The target is Nodulation protein L from Bacteroidota.

Target sequence: MTEKEKKESGLWYNPLDSELYAELMRAKKMMRRYNALEPDDREAMSRLLHELCGAVGEGSHILQPFTCDYGYNIFIGKNTFGNHNITMLDSAPIRIGDNVLIGPNVSFYSVSHPIEADMRRMGMERGRPITVGHDVWIGGGCTILPGVTIGDRAIIGAGSVVAHDIPADTIAKGSPAEVTRKIANTPKHLDY

Starting binder sequence: SMTANEAFRAAAEILRQNLGPQQAELALRIVRRILADDDDDDDDDDEISEEDLELIMELVSSF

In silico complex, binder last:
């Protein structure tokens, strides 16, 4: 198997393989261009984000700076907003739904190294997909770990480390993030 | 301590100053969900829990 085939299969792979390294360099060069655009040039930012990512839905926007490994494993729905200094290490797919709010300094790590030092010394990596549902709010400073699913309409408190799945319609916070509350039905109209 | 209405207005002020109108509206819909009582039609002057106030302020201020 090629190293790229291993990576796509969720196996341990060597990221210094020449094909993978070229893909990494392509994304880094595109990220430098993205982060150098004028912040009010929304059309250019949208075009380049579309070229970089696997998919970006209509109305979605990510503020600068933005950092990723490959780009092509990032899939973003419609009307999703990412604040400043977001990192997406997309060795495996990172899928984010519609109407998601992502606070500043949020990191998505789809990649990890082996627990055993011998394998880690060989530079091996493994990817596990991250999935974020629709209408989620991820507070600033959160870290989302490999293989996590965050269900629809979940709210993640600022500064959390999300190490396991978070059910839909819940609030979770902490390190590791734990569910603290179920969110009730659609809120009643408030006079605001 | 703070009522649900006071918390909403504080969050709205911060969000509208820092976000475009579409993003602020999305965020405020979520703030309303946090503030809503599960099973009561209580007065909007009810005090919110310290937990909910902390959550809202952390989300909004980190944003």

All structures and changes in binding described here are predictions, not measurements.

## Candidate 1

Q: In the binder's first helix, N5 and F8 rest on the target's Y192, with N5 also hydrogen-bonding to it. In helix 2, L26 lies against the target's N99 and L101. What do N5R, F8N and L26I do?

A: The candidate scores below the starting design, which remains the running best. No reliable bound arrangement emerges, so contacts cannot explain why.

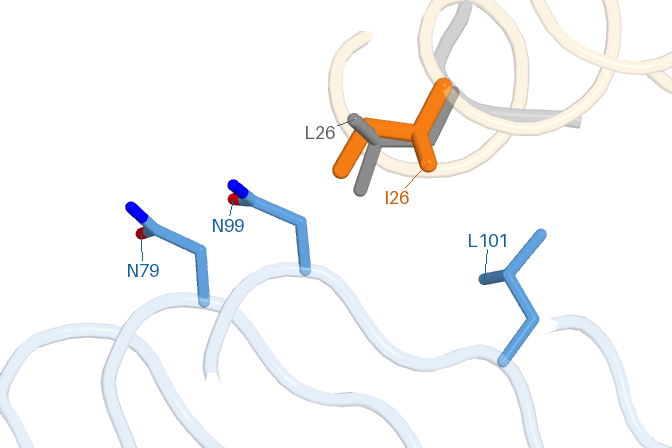
L26I near the target's N79, N99 and L101, with the old side chain gray, the new one orange and target residues blue. Throughout, dashed lines are the polar contacts of just the one model drawn; some don't hold up in repeat predictions, and the text doesn't count them.

## Candidate 2

Q: What if N5R, again facing the target's Y192, comes with V31I, a helix 2 position touching the target's W137?

A: The predicted effect is positive, giving a new running best. R5 stays against Y192 and forms a salt bridge with the target's D191, while I31 still meets W137. Charge pairing and fuller hydrophobic packing could both contribute.

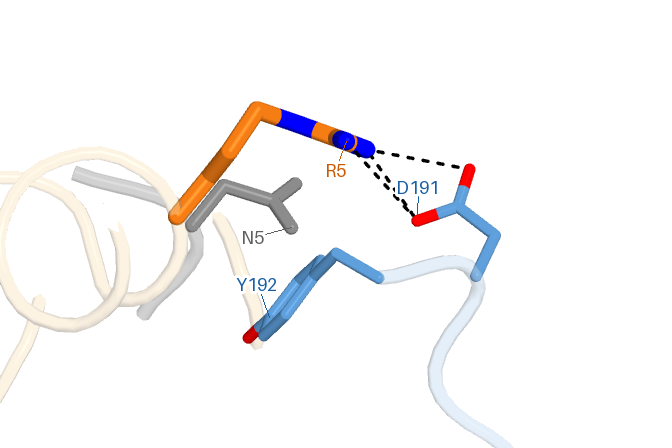
N5R beside the target's D191 and Y192.

## Candidate 3

Q: A36 in helix 2 contacts the target's K188 and L190, and L55 in helix 3 contacts its I171. How do A36K and L55F fare?

A: The predicted effect is neutral, and neither is kept. F55 spreads across the target's I155, G157, I171 and K173, while K36 retains only L190. A gain and a loss may cancel.

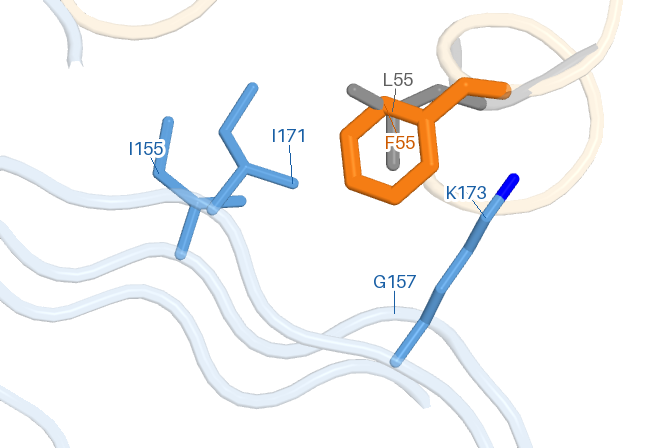
L55F among the target's I155, G157, I171 and K173.

## Candidate 4

Q: With A36 and L55 in those same contacts, what about A36I and L55W?

A: This candidate scores far below the running best, with no dependable placement on the target. Tryptophan may be too bulky here, or branched isoleucine may suit the helix less well than alanine.

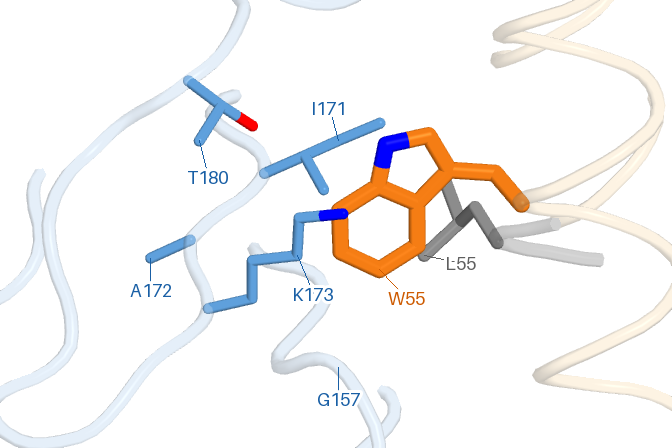
L55W near the target's G157, I171 and K173.

## Candidate 5

Q: F8 leans on the target's Y192, and I31 on its W137. What follows from F8L and I31V?

A: The predicted effect is strongly negative. V31 still reaches W137, but L8 finds no lasting partner, and R5 loses its salt bridge. The smaller side chains may hold the end of the target's chain less well.

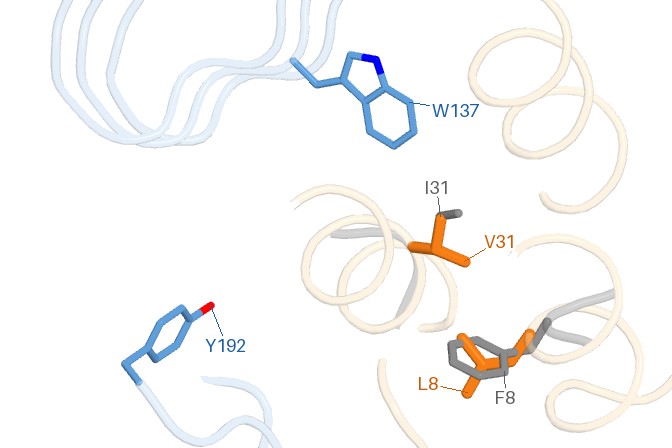
F8L and I31V with the target's W137 and Y192.

## Candidate 6

Q: R32 in helix 2 touches the target's L190 and hydrogen-bonds to its Y192 backbone. A36 meets the target's K188 and L190, and E58 in helix 3 grazes its A158. How do R32F, A36M and E58K compare?

A: Together they score far below the running best. F32 lies along the target's K188, H189 and L190 but cannot supply arginine's hydrogen bond, and M36 and K58 make only glancing contact. R5 loses both D191 and Y192, which may matter more.

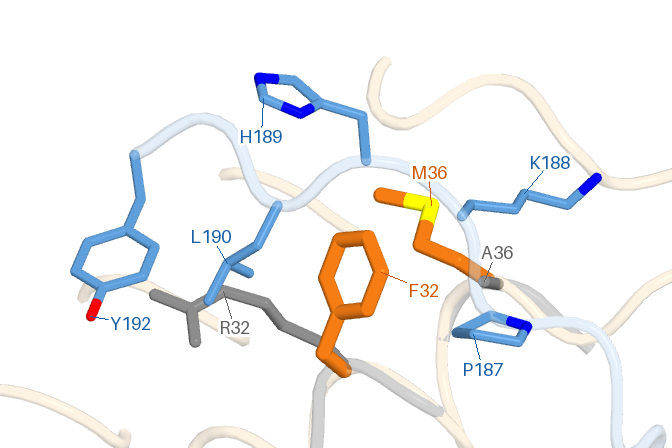
R32F and A36M near the target's K188, H189, L190 and Y192.

## Candidate 7

Q: R32 contacts the target's L190 and Y192, while the binder's last residue, F63, covers the target's F81, L101 and G103. What do R32Y and F63Q do?

A: Their predicted effect is negative. Y32 touches the target's H189, L190 and Y192 without the hydrogen bond, and R5's salt bridge disappears. Q63 reaches only the target's W137, perhaps because a polar amide suits the hydrophobic patch poorly.

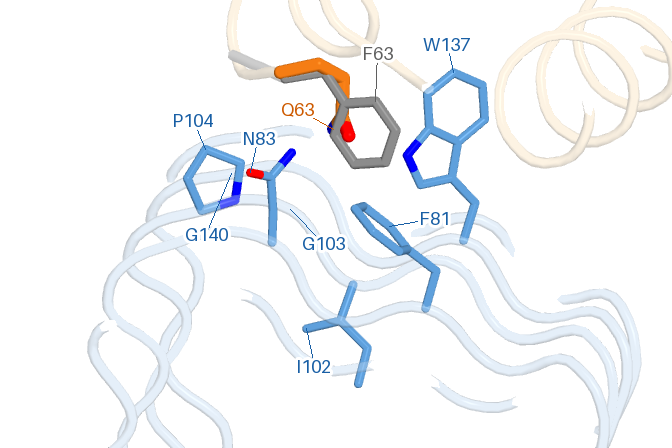
F63Q near the target's F81, G103 and W137.

## Candidate 8

Q: A36 sits against the target's K188 and L190. D38 in helix 2 brushes the target's R181, and V60 in helix 3 its W137. What comes of A36L, D38Q and V60L?

A: The candidate falls far below the running best. L36 keeps alanine's partners, Q38 skims K188 and L60 makes no consistent contact. Losing an acid near R181 may hurt, as may the loss of R32's hydrogen bond.

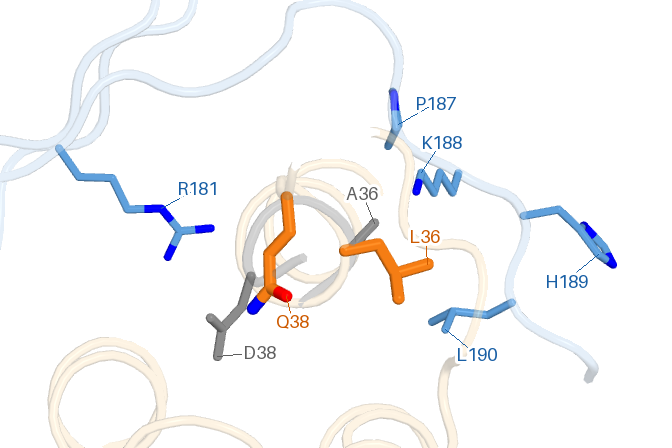
A36L and D38Q near the target's R181, K188 and L190.

## Candidate 9

Q: R32 contacts the target's L190 and Y192. D37 in helix 2 pairs with the target's R181, touches its I183 and hydrogen-bonds to its A184 backbone. How do R32F and D37N fare?

A: They score below the running best. N37 keeps I183 and A184 but loses the salt bridge, and F32 lies on the target's P187, H189 and L190. As with both earlier aromatics at 32, R5's salt bridge goes, suggesting that a ring here disturbs the target's tail.

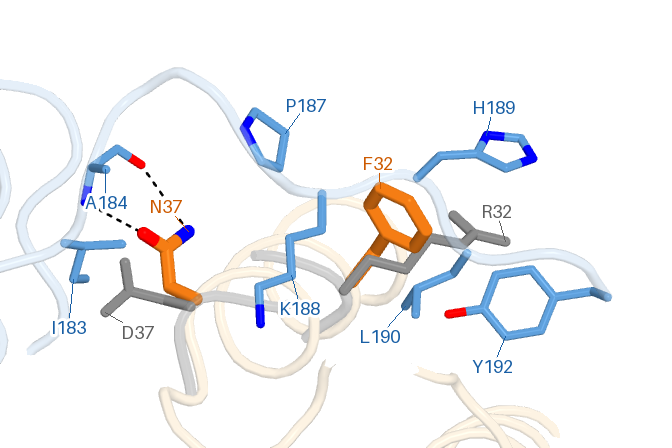
D37N and R32F near the target's I183, A184, H189 and L190.

## Candidate 10

Q: Q23 in helix 2 touches the target's F81 and L101, and D37 contacts its R181, I183 and A184. What about Q23F and D37S?

A: The pair scores above the running best and replaces it. F23 nestles against the target's H61, T80 and F81, a plausible home for an aromatic ring, and the binder's Q22 gains hydrogen bonds to the target's G59 and N79. S37 hydrogen-bonds to R181, so a salt bridge from 37 seems dispensable.

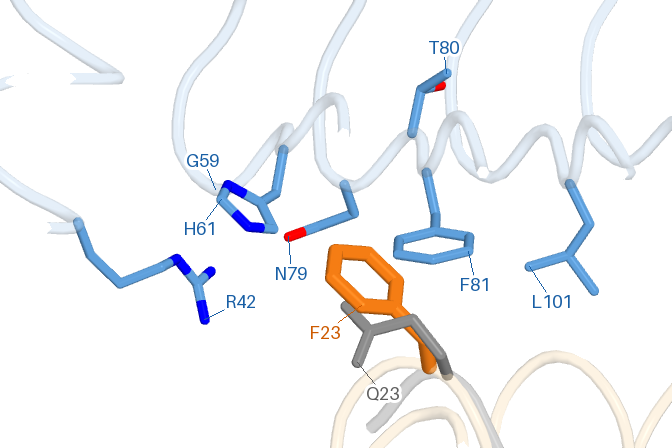
Q23F among the target's H61, T80, F81 and L101.

## Candidate 11

Q: F8 rests on the target's Y192, and A27 in helix 2 on its W137. What do F8L and A27T bring?

A: The predicted effect is strongly negative. L8 touches the target's L190 and Y192, and T27 its L101 and W137, but R5's salt bridge is lost. Threonine may crowd a tight hydrophobic spot, though F8L could equally be responsible.

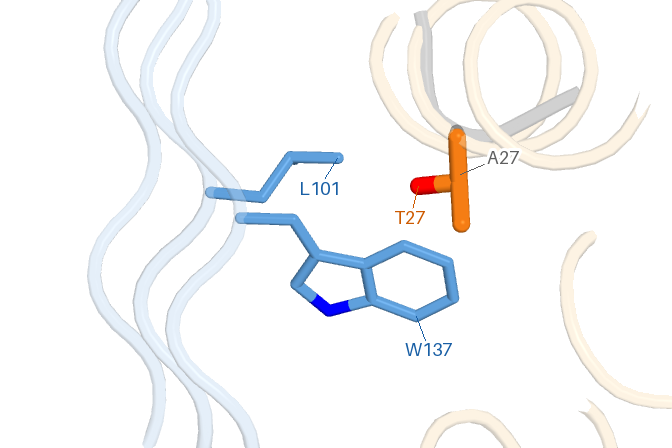
A27T beside the target's L101 and W137.

## Candidate 12

Q: I30, midway along helix 2, contacts the target's W137 and I155, while D38's backbone hydrogen-bonds to the target's K188. How do I30P and D38E compare?

A: They land far below the running best. P30 keeps both partners, while E38 holds none. Proline lacks the backbone NH that a helix needs, so it probably distorts this central segment.

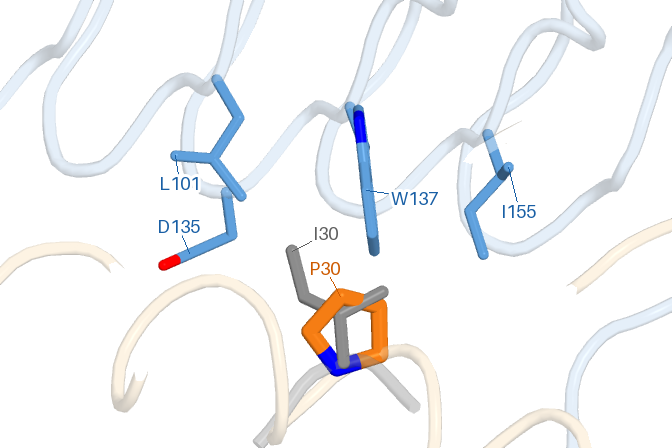
I30P near the target's W137 and I155.

## Candidate 13

Q: A27 touches the target's W137, and E58 lightly meets its G157, A158 and K173. What happens with A27V and E58Q?

A: The predicted effect is strongly negative, and the binder's placement becomes uncertain. Valine branches near the backbone, like threonine, so position 27 may lack room, although neither was tested alone.

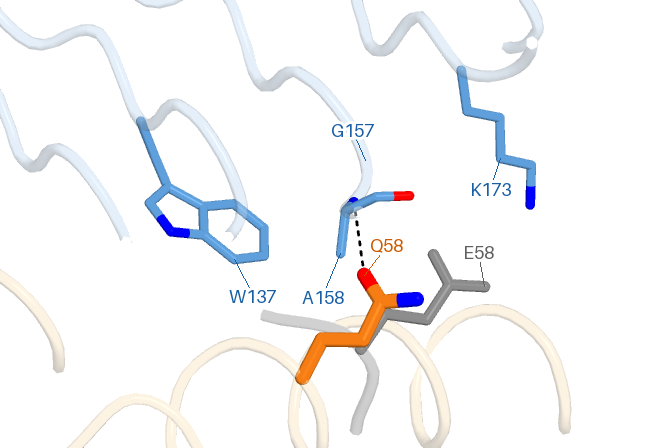
E58Q near the target's G157, A158 and K173.

## Candidate 14

Q: R32 hydrogen-bonds to the target's Y192, L55 touches its I171, and F63 now contacts its F81, N83 and W137. What do R32Q, L55F and F63M do?

A: The predicted effect is positive, and all three enter the running best. F55 covers the target's I155, G157, I171 and K173. Flexible, hydrophobic M63 fits against the target's G103 and W137, its backbone hydrogen-bonding to N83, while Q32 only skims the tail. The binder's L15 also gains W137, and D38 pairs with the target's R181. Broader packing may help, but L55F was part of a neutral pair earlier and cannot take sole credit.

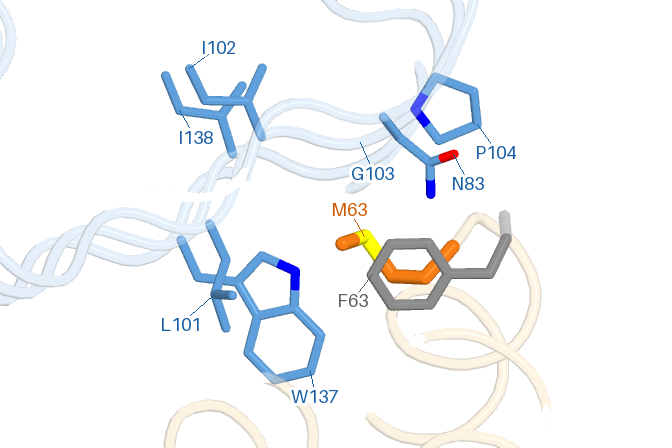
F63M near the target's N83, G103 and W137.

## Candidate 15

Q: L15 in helix 1 touches the target's W137, and F55 spans its I155, G157, I171 and K173. How do L15V and F55Y fare?

A: The candidate scores far below the running best. Shorter V15 loses W137. Y55 keeps I171, meets the target's R181 and hydrogen-bonds to its T180, but leaves the other three partners. The hydroxyl may draw the ring out of its seat.

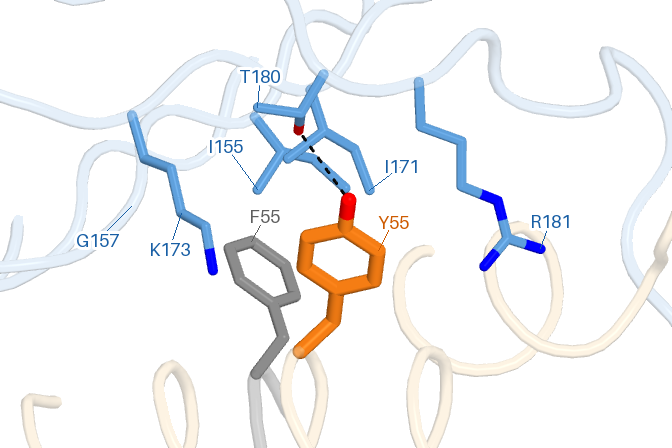
F55Y near the target's I155, I171, T180 and R181.

## Candidate 16

Q: The binder's S1 has no lasting target contact, A4 in helix 1 grazes the target's Y192, and A36 touches and hydrogen-bonds to the target's K188. What about S1G, A4E and A36K?

A: The candidate scores level with the running best, which stays. G1 remains free, E4 forms a salt bridge with K188, and K36 only brushes it. The lost pairing of D38 with the target's R181 may offset the gain.

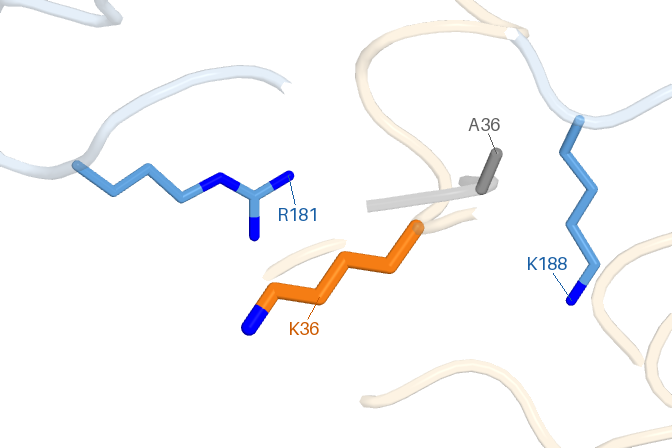
A36K near the target's R181 and K188.

## Candidate 17

Q: Q22 in helix 2 hydrogen-bonds to the target's G59 and N79. R33 pairs with the target's D169 and touches its I183 and like-charged R153. What follows from Q22T and R33M?

A: The predicted effect is negative. T22 loses its partners, and M33 touches only the target's P187. The lost polar contacts probably outweigh any relief of repulsion from R153.

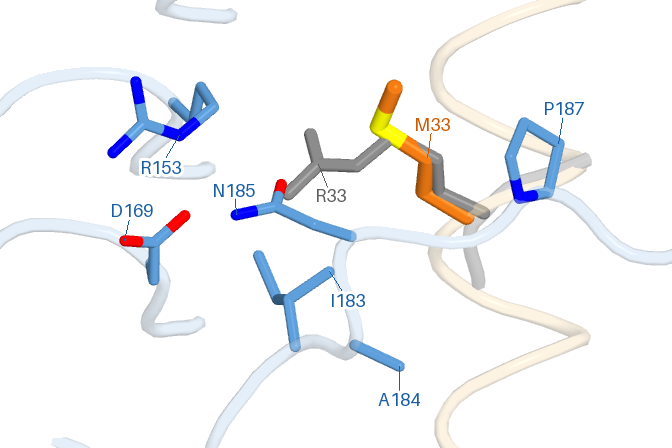
R33M near the target's R153, D169, I183 and P187.

## What the predictions favor

The best design is candidate 14, carrying N5R, Q23F, V31I, R32Q, D37S, L55F and F63M. It scores far above the start, with a confidently predicted interface.

Final binder sequence: SMTAREAFRAAAEILRQNLGPQFAELALRIIQRILASDDDDDDDDDEISEEDLEFIMELVSSM

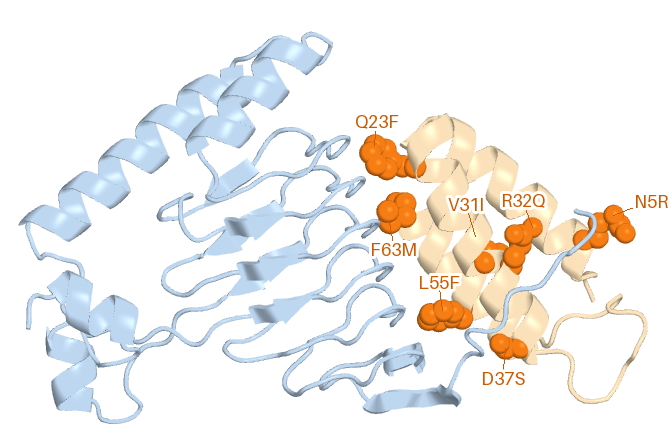
The final complex, with the target pale blue, the binder pale orange and side chains that differ from the start as orange spheres.

The predictions favor a hydrophobic center around the target's W137, supplied by the binder's L15, A27, I30, I31, L59 and M63, with position 27 kept small. Phenylalanines flank it: F23 by the target's H61 and F81, and F55 by its I155 and I171.

At the edges, they favor polar partners: the binder's R5 for the target's D191, Q22 for G59 and N79, R33 for D169, and D38 and D52 for R181. The binder's F8 supplies a ring against the target's Y192.

Since changes always came in groups, the cautions are inferences. The predictions argue against proline in helix 2, branched residues at 27, aromatics at 32, bulky hydrophobic residues at 36, tyrosine or tryptophan at 55, glutamine at 63, and smaller side chains at 8 or 15.